Designing a minibinder against a bacterial nuclear transport factor 2 family protein

Target sequence: MTRHSSAAQSVASAVHTRLLTNRQVVEDFLDLINREGRVRDAFERHVGEEYIQHSPGVANGREAAIELLTGFVSSPGFAPVVKRIVSDHDVVVTFMHLVIDSHPGGLAVVDIWRLNDSKIVEHWDVVQAVPSTSANGNSMF

Starting binder sequence: SRREKEEMLKMLKEILKEVVKVFDAMEKRVKKGKGSSKEKKKALRKIRAERYPIQFFLNLDIQQAEAELQ

Predicted structure:
């Protein structure tokens, strides 16, 4: 009974992943990475065979992105907070406060994810250090 | 001042060159050393998990310094 249930759960999980909206794909992807530290699993589940990288700070290819993010999740004080998610057509945009000890105040990160058939296939980002001052008195978040 | 920002940019670029040199040497030693393909792959992943965040932040800091000088 349990072995049949385990195989059925594996198939159901694969089918469920395919039925997710693009927003839900990115949310689960980020949750696996940011909350669970399961970077390689996140890429295996949600990233397609093609993965086009546009961030100037990241070497090309899936493996380089996995290795970078594995380093981030292990970094002292790593505590990312997703602030906004917007989805339209094949694109999901995420806005995040990346808290990390190496950068007091953290980083503001905008990621742009393109999906095809419910898989992440392309990534861009804009990243800046959160400044200590503001012309308007509001936080960046 | 502008001079201080130019000196910071130069220093960051020099640090990045040294970081790349050190990590290139570490990876070379793993690739040339003893061990199975699987053991070497695991060692490289560990090195790169340290290397890539350091290079990411150095490149970010350099980009910001360059933007401030424009």
């Amino acid at each position: 009974m349990t072995r049949h249930s385990s195989a059925a759960q594996s198939v159901a999980s694969a089918v469920h992943t395919r039925l997710l909206t693009n927003r839900q794909v990115v949310e689960d992807f980020l949750d696996l990475i940011n909350r669970e530290g399961r970077v390689r699993d996140a890429f295996e589940r949600h990233v397609g065979e093609e993965y086009i990288q546009h961030s100037p700070g990241v070497a090309n290819g899936r493996e380089a992105a996995i290795e970078l993010l594995t380093g981030f999740v292990s970094s002292p004080g790593f505590a990312p907070v997703v602030k906004r998610i917007v989805s339209d057509h094949d694109v999901v945009v995420t806005f995040m406060h990346l808290v990390i000890d190496s950068h007091p105040g953290g980083l503001a990160v905008v990621d742009i994810w393109r999906l095809n058939d419910s898989k992440i296939v392309e990534h861009w980002d804009v990243v800046q250090a959160v400044p200590s001052t503001s012309a308007n008195g509001n936080s960046m978040f | 001042s502008r001079r201080e920002k130019e000196e910071m940019l130069k220093m960051l670029k020099e640090i990045l060159k040294e970081v790349v040199k050190v990590f290139d040497a570490m990876e070379k030693r793993v690739k040339k050393g003893k061990g199975s393909s699987k053991e070497k792959k695991k060692a490289l992943r560990k090195i790169r998990a340290e290397r890539y965040p350091i290079q990411f932040f150095l490149n970010l800091d350099i980009q910001q310094a360059e933007a401030e000088l424009q």

The target belongs to the nuclear transport factor 2 family, and the binder has 70 residues. The target's site combines helical residues (R40, E67, L68, T70, G71, F72), strand residues (L107, D125, V127, A129) and loop residues (S55, G57, V58, S75, I100, S102, H103). The starting binder meets it with its second helix, through R45, R48, Y52, P53, F56, F57 and L60. Every structure and outcome here is computed, and none comes from a binding measurement.

Each design applies swaps to the binder and is compared with the best design so far, initially the starting sequence.

1. What does Y52T do? Prediction: The design ranks worse. Tyrosine rests against target A64, E67 and L68, whereas threonine meets G71 and F72. Binder P53 also loses target L68, and binder R45 loses its salt bridge to target E63, suggesting that the helix sits differently.

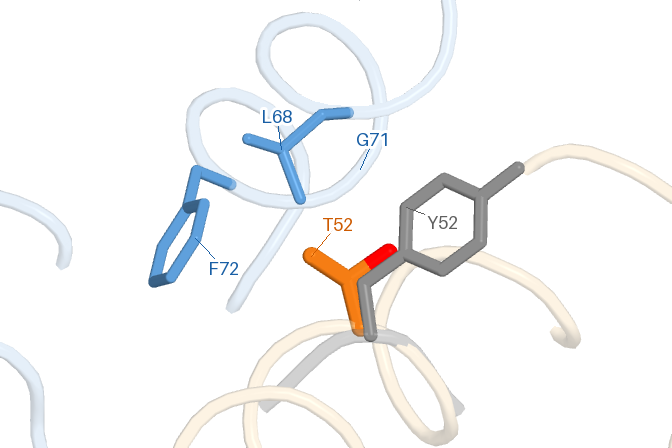
Y52T near target L68, G71 and F72, with the old binder laid onto the new pose, the old side chain gray, the new one orange and target residues blue. In every panel, a dashed line is a polar contact in that particular model; the text goes by what most predictions agree on, which may be fewer bonds.

2. How does P53V/L60M/D61L fare? Prediction: It ranks worse, and no reliable pose emerges. Beforehand, binder P53 sits against target L68, G71 and F72, binder L60 lies on target L107 and V127, and binder D61 grazes target H103. All three replacements are hydrophobic, but their separate effects cannot be read.

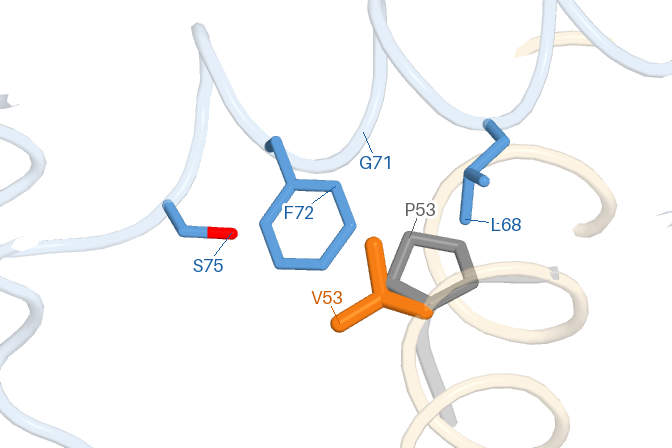
P53V with target L68, G71, F72 and S75.

3. Does K34P make a difference? Prediction: The swap is tolerated, with about the same rank, and is not kept. Neither residue makes steady contact with the target from this binder loop, which can presumably accommodate proline's restricted backbone.

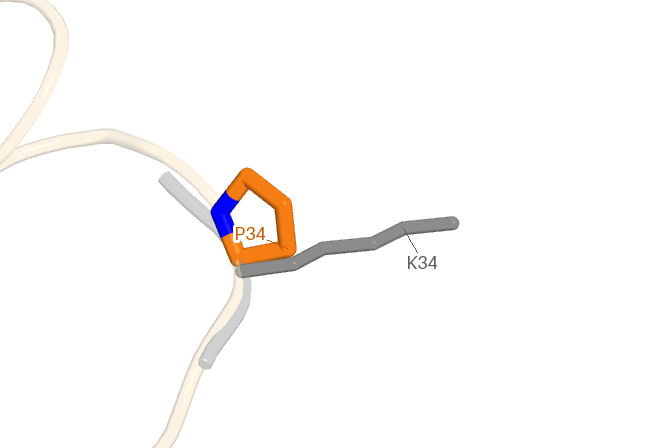
K34P, with no target residue close enough to draw.

4. What follows from R48K/P53V/L60F? Prediction: Binding is impaired. Lysine keeps arginine's contact with target E67, and phenylalanine extends leucine's reach to target Q128 and A129. However, valine keeps target G71 and F72 without L68, binder F56 loses target V58, and the salt bridge to target E63 disappears. These losses may outweigh the added reach, though no single swap can be blamed.

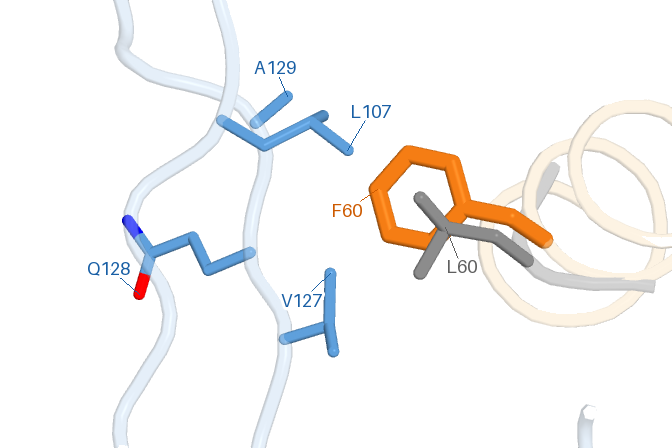
L60F with target L107, V127, Q128 and A129.

5. What about P53K alone? Prediction: This design ranks worse. Lysine hydrogen-bonds to target S75 but gives up proline's packing on L68, G71 and F72. Binder F56 trades target V58 for V127, and the salt bridge to target E63 is lost. A polar bond at the edge seems a poor exchange for a close nonpolar fit.

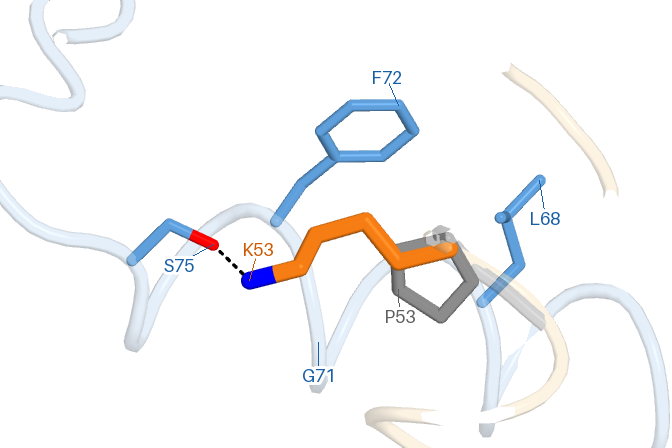
P53K with target L68, G71, F72 and S75.

6. And the opposite charge, P53D? Prediction: The swap is very damaging, leaving the binder without a dependable pose. A carboxylate is costly to remove from water, and proline's neighbours, target L68, G71 and F72, probably offer little compensation.

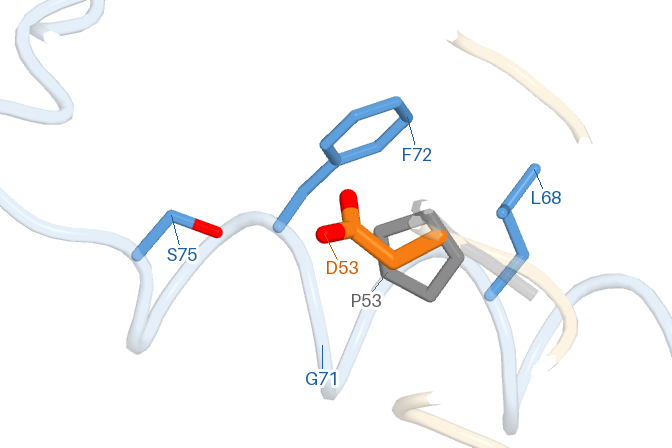
P53D with target L68, G71, F72 and S75.

7. How does Y52M compare? Prediction: The rank is essentially unchanged, and the swap is not adopted. Methionine keeps target E67 and L68 but not A64. Binder R48 gains a salt bridge to target E67 and binder Q63 reaches target P56, while binder L60 loses target L107. The aromatic ring appears dispensable.

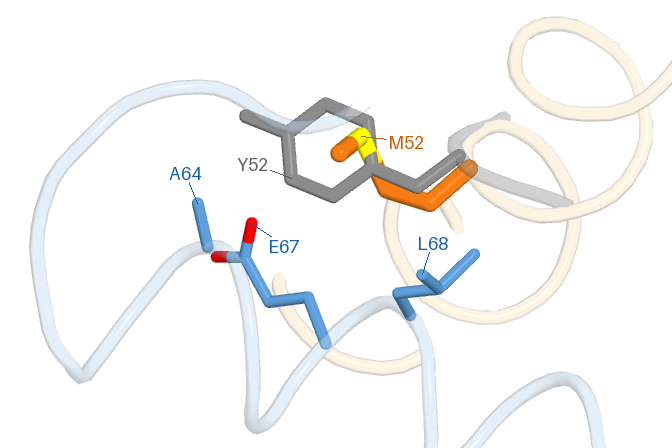
Y52M with target A64, E67 and L68.

8. What happens with P53W? Prediction: It ranks far worse, and the binder cannot be placed with confidence. Proline lies against target G71, which has no side chain, so the two helices can approach closely. Tryptophan is largely nonpolar but probably too bulky for that space.

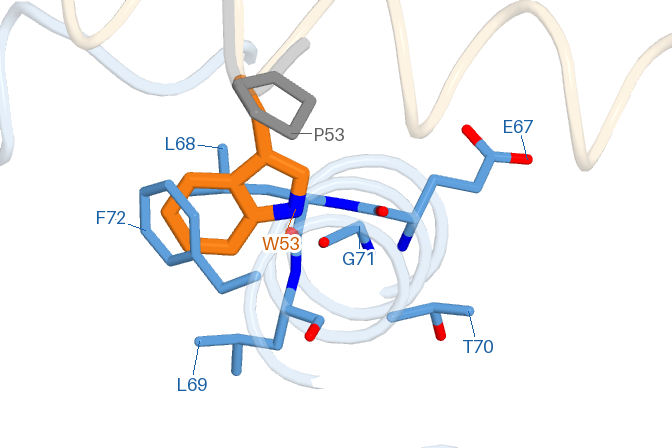
P53W, laid onto the earlier design's pose, with target E67, L68, T70, G71 and F72.

9. Where does A49R/P53N/F57D lead? Prediction: The combination is severely damaging, with no trustworthy pose. Binder A49 originally brushes target E67, T70 and G71, and binder F57 lies against target F72, I100, H103 and L107. Making both P53 and F57 polar plausibly spoils the hydrophobic face, although the swaps are not separated here.

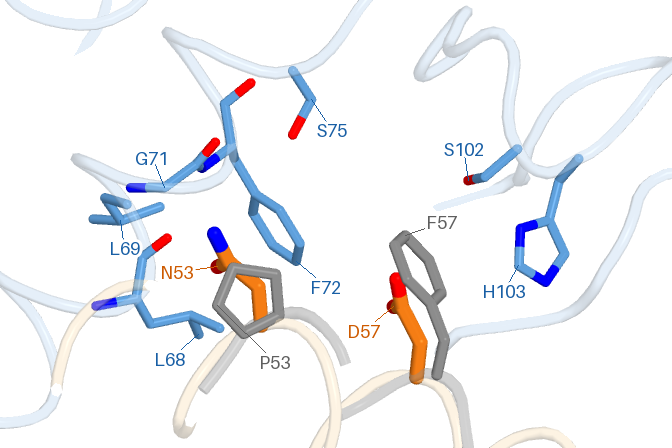
F57D and P53N, laid onto the earlier design's pose, with target L68, G71, F72, S75, S102 and H103.

10. What is the effect of R45Q/F56H/Q64E? Prediction: Binding is greatly impaired, and the pose becomes uncertain. Glutamine removes a charge that pairs with target E63 but also lies near the positive target R40. Histidine puts a polar ring where binder F56 covers target G57, V58, L68 and F72, while binder Q64 only skims target V127, Q128 and A129. F56H is a plausible cause, but an unproven one.

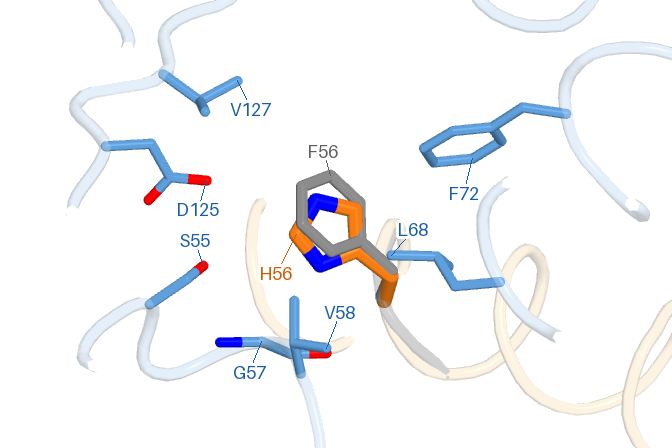
F56H, laid onto the earlier design's pose, with target G57, V58, L68, F72 and V127.

11. How does R45Y/A49L/L60I do? Prediction: It ranks worse. Tyrosine replaces arginine's charge interactions with packing on target E67, and leucine at 49 settles against target E67 and T70. Isoleucine at 60 keeps target V127 but loses L107. The new packing apparently fails to offset what the group gives up.

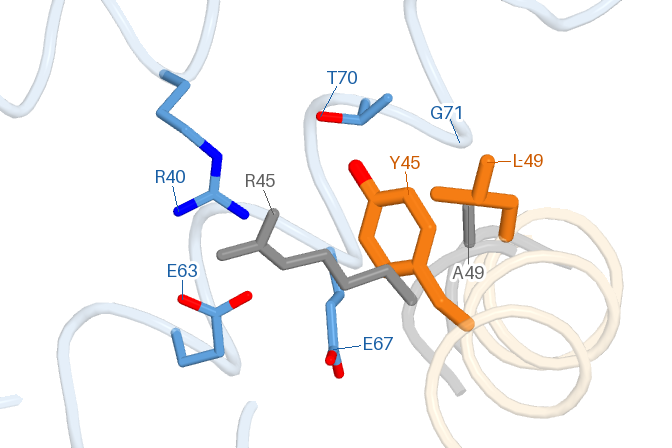
R45Y and A49L with target R40, E63, E67, T70 and G71.

12. What does Y52S bring? Prediction: The swap is advantageous, and this becomes the best design so far. Serine stays against target E67 and L68, leaving A64, while binder L60 loses target L107. The contacts do not explain the gain. Since methionine is neutral and threonine ranks worse, size alone cannot either; threonine's branching next to the backbone may fit poorly here.

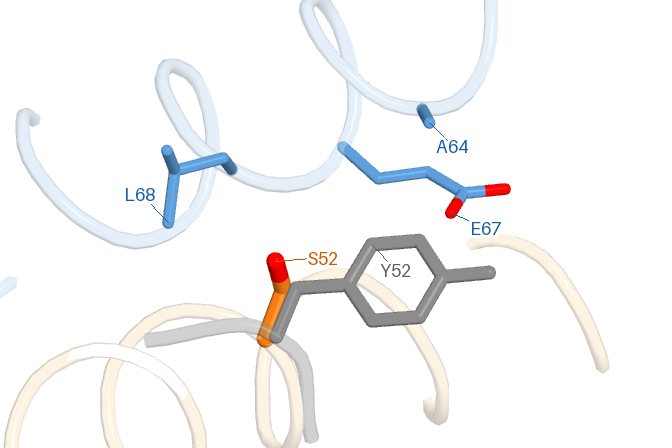
Y52S with target A64, E67 and L68.

13. With S52 in place, what does F57L do? Prediction: Binding improves, and the swap is carried forward. Leucine retains target F72 and H103 but gives up I100 and L107, while binder F56 gains target V127. A smaller side chain that is still hydrophobic may let its neighbour settle against the target's strand.

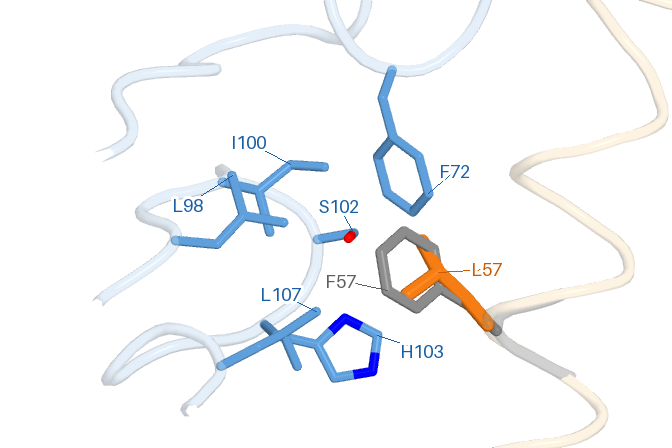
F57L with target F72, I100, H103 and L107.

14. What comes of V22K/K46D/A49I? Prediction: The design ranks better, and all three swaps join Y52S/F57L. Alanine at 49 touches target T70, and isoleucine covers E67 as well, although binder R45 loses its salt bridge to target E63. Binder positions 22 and 46 have no steady target contact before or after. The extra packing may help, but A49I is not tested alone.

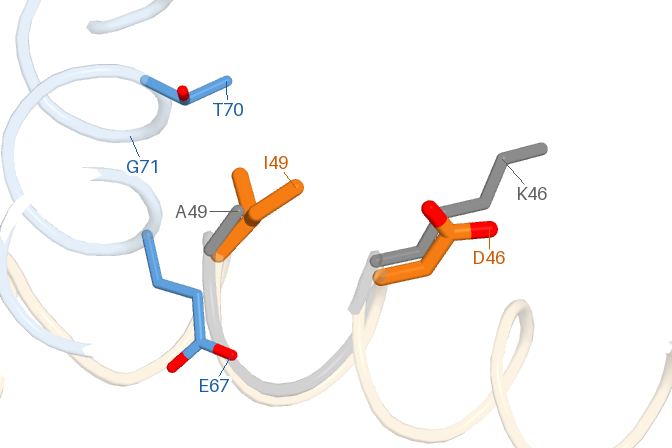
A49I and K46D with target E67, T70 and G71.

15. How does R45D/R48H/P53F turn out? Prediction: It ranks worse than the best design so far. Aspartate removes the like charge near target R40 but finds no steady partner, and histidine only grazes target E67. Phenylalanine keeps target G71 and F72 and reaches S75 and I100, but loses L68. Binder S52 also loses target L68, and binder F56 loses target V127. The ring may push the helix out of place, though the other swaps could contribute.

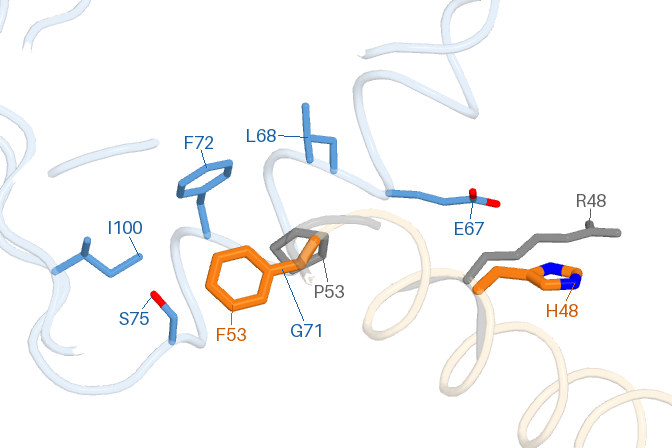
P53F and R48H with target E67, L68, G71, F72, S75 and I100.

16. Does E50V matter? Prediction: It is highly damaging. Neither side chain steadily touches the target, so the contacts offer no explanation. Valine favors helices less than glutamate does and removes a charge, either of which might disturb the binder's own structure.

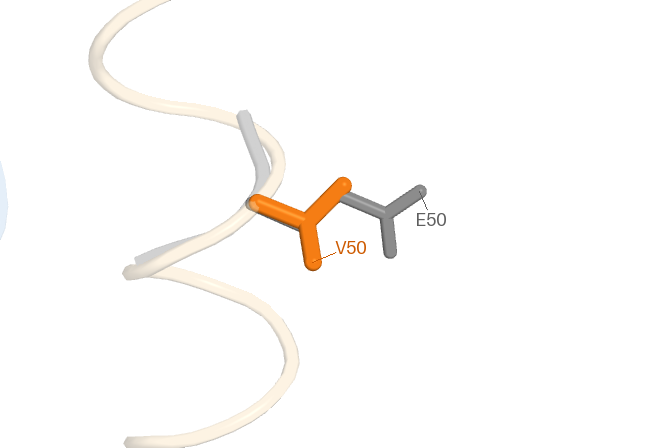
E50V, with no target residue close enough to draw.

17. What about M11Q/V19A/V20I? Prediction: These swaps are tolerated, ranking about level, and are not retained. All lie in the binder's first helix, with no steady target contact in either form.

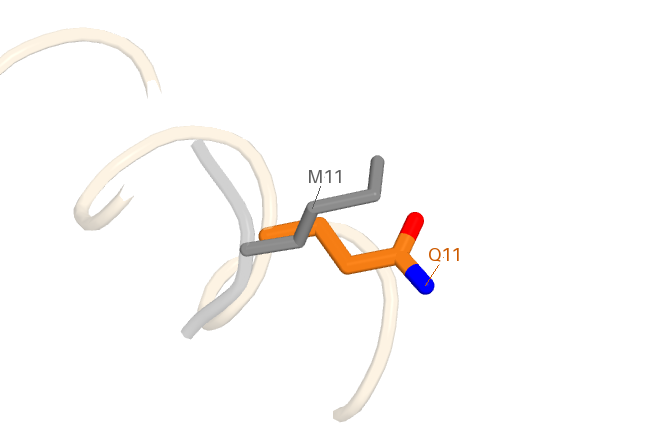
M11Q, with no target residue close enough to draw.

18. What does M26E change? Prediction: The outcome is neutral, so methionine stays. This binder position is also in the first helix, where neither residue engages the target and a new charge seems to cost little.

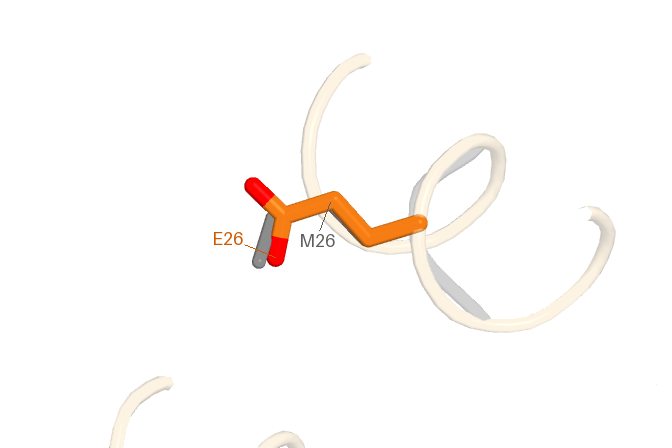
M26E, with no target residue close enough to draw.

19. How does D61G fare? Prediction: It ranks far worse. In the best design so far, binder D61 hydrogen-bonds to target H103, which glycine does not do. Binder F56 loses target V127, and binder L60 loses the contact it has regained with target L107. Both the missing bond and glycine's tendency to loosen helices may contribute.

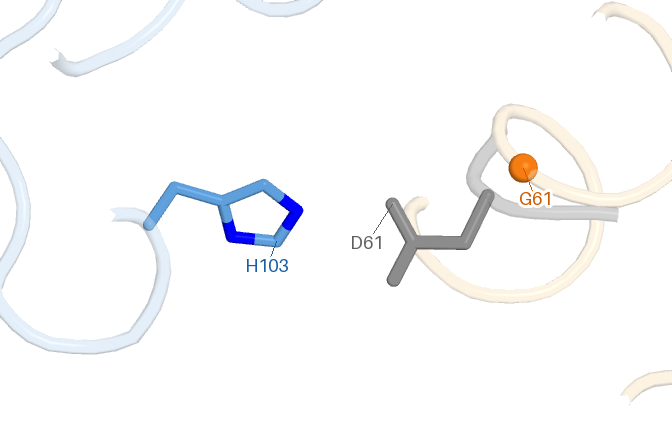
D61G with target H103.

The best design overall is design 14, carrying V22K/K46D/A49I/Y52S/F57L. It ranks far better than the start, and its predicted interface is confident.

Final binder sequence: SRREKEEMLKMLKEILKEVVKKFDAMEKRVKKGKGSSKEKKKALRDIRIERSPIQFLLNLDIQQAEAELQ

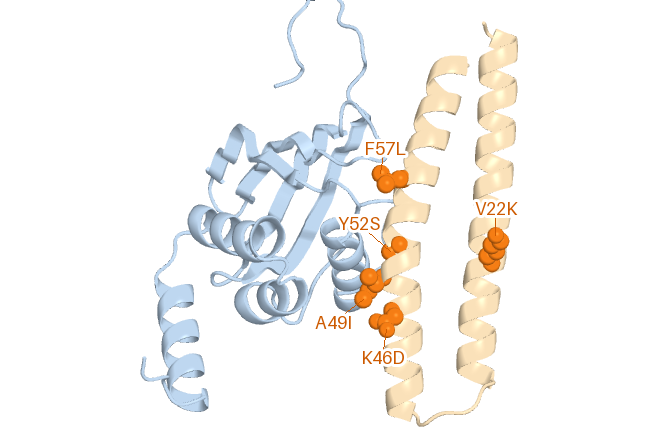
The final complex, with the target pale blue, the binder pale orange and side chains that differ from the start shown as orange spheres.

The predictions favor a helix with a closely fitting, mostly nonpolar face. At its center, binder P53 meets target L68, G71 and F72, and binder F56 spans target G57, V58, L68, F72 and V127. Leucine is preferred to phenylalanine at binder position 57, against target F72 and H103, while binder L60 covers target L107 and V127. Beside target L68, small, unbranched serine does best of the residues tried at binder position 52.

At the edges, the favored design rests binder R48 on target E67, lays binder I49 across target E67 and T70, and hydrogen-bonds binder D61 to target H103. The support for R48, I49, F56 and L60 is less direct, since they change only in combinations. The starting salt bridge to target E63 appears dispensable.

The predictions argue against charge or bulk at binder position 53, threonine at 52, glycine at 61 and, more tentatively, polar residues at 56 and 57. They also favor keeping binder E50 over valine, even though it makes no steady contact with the target.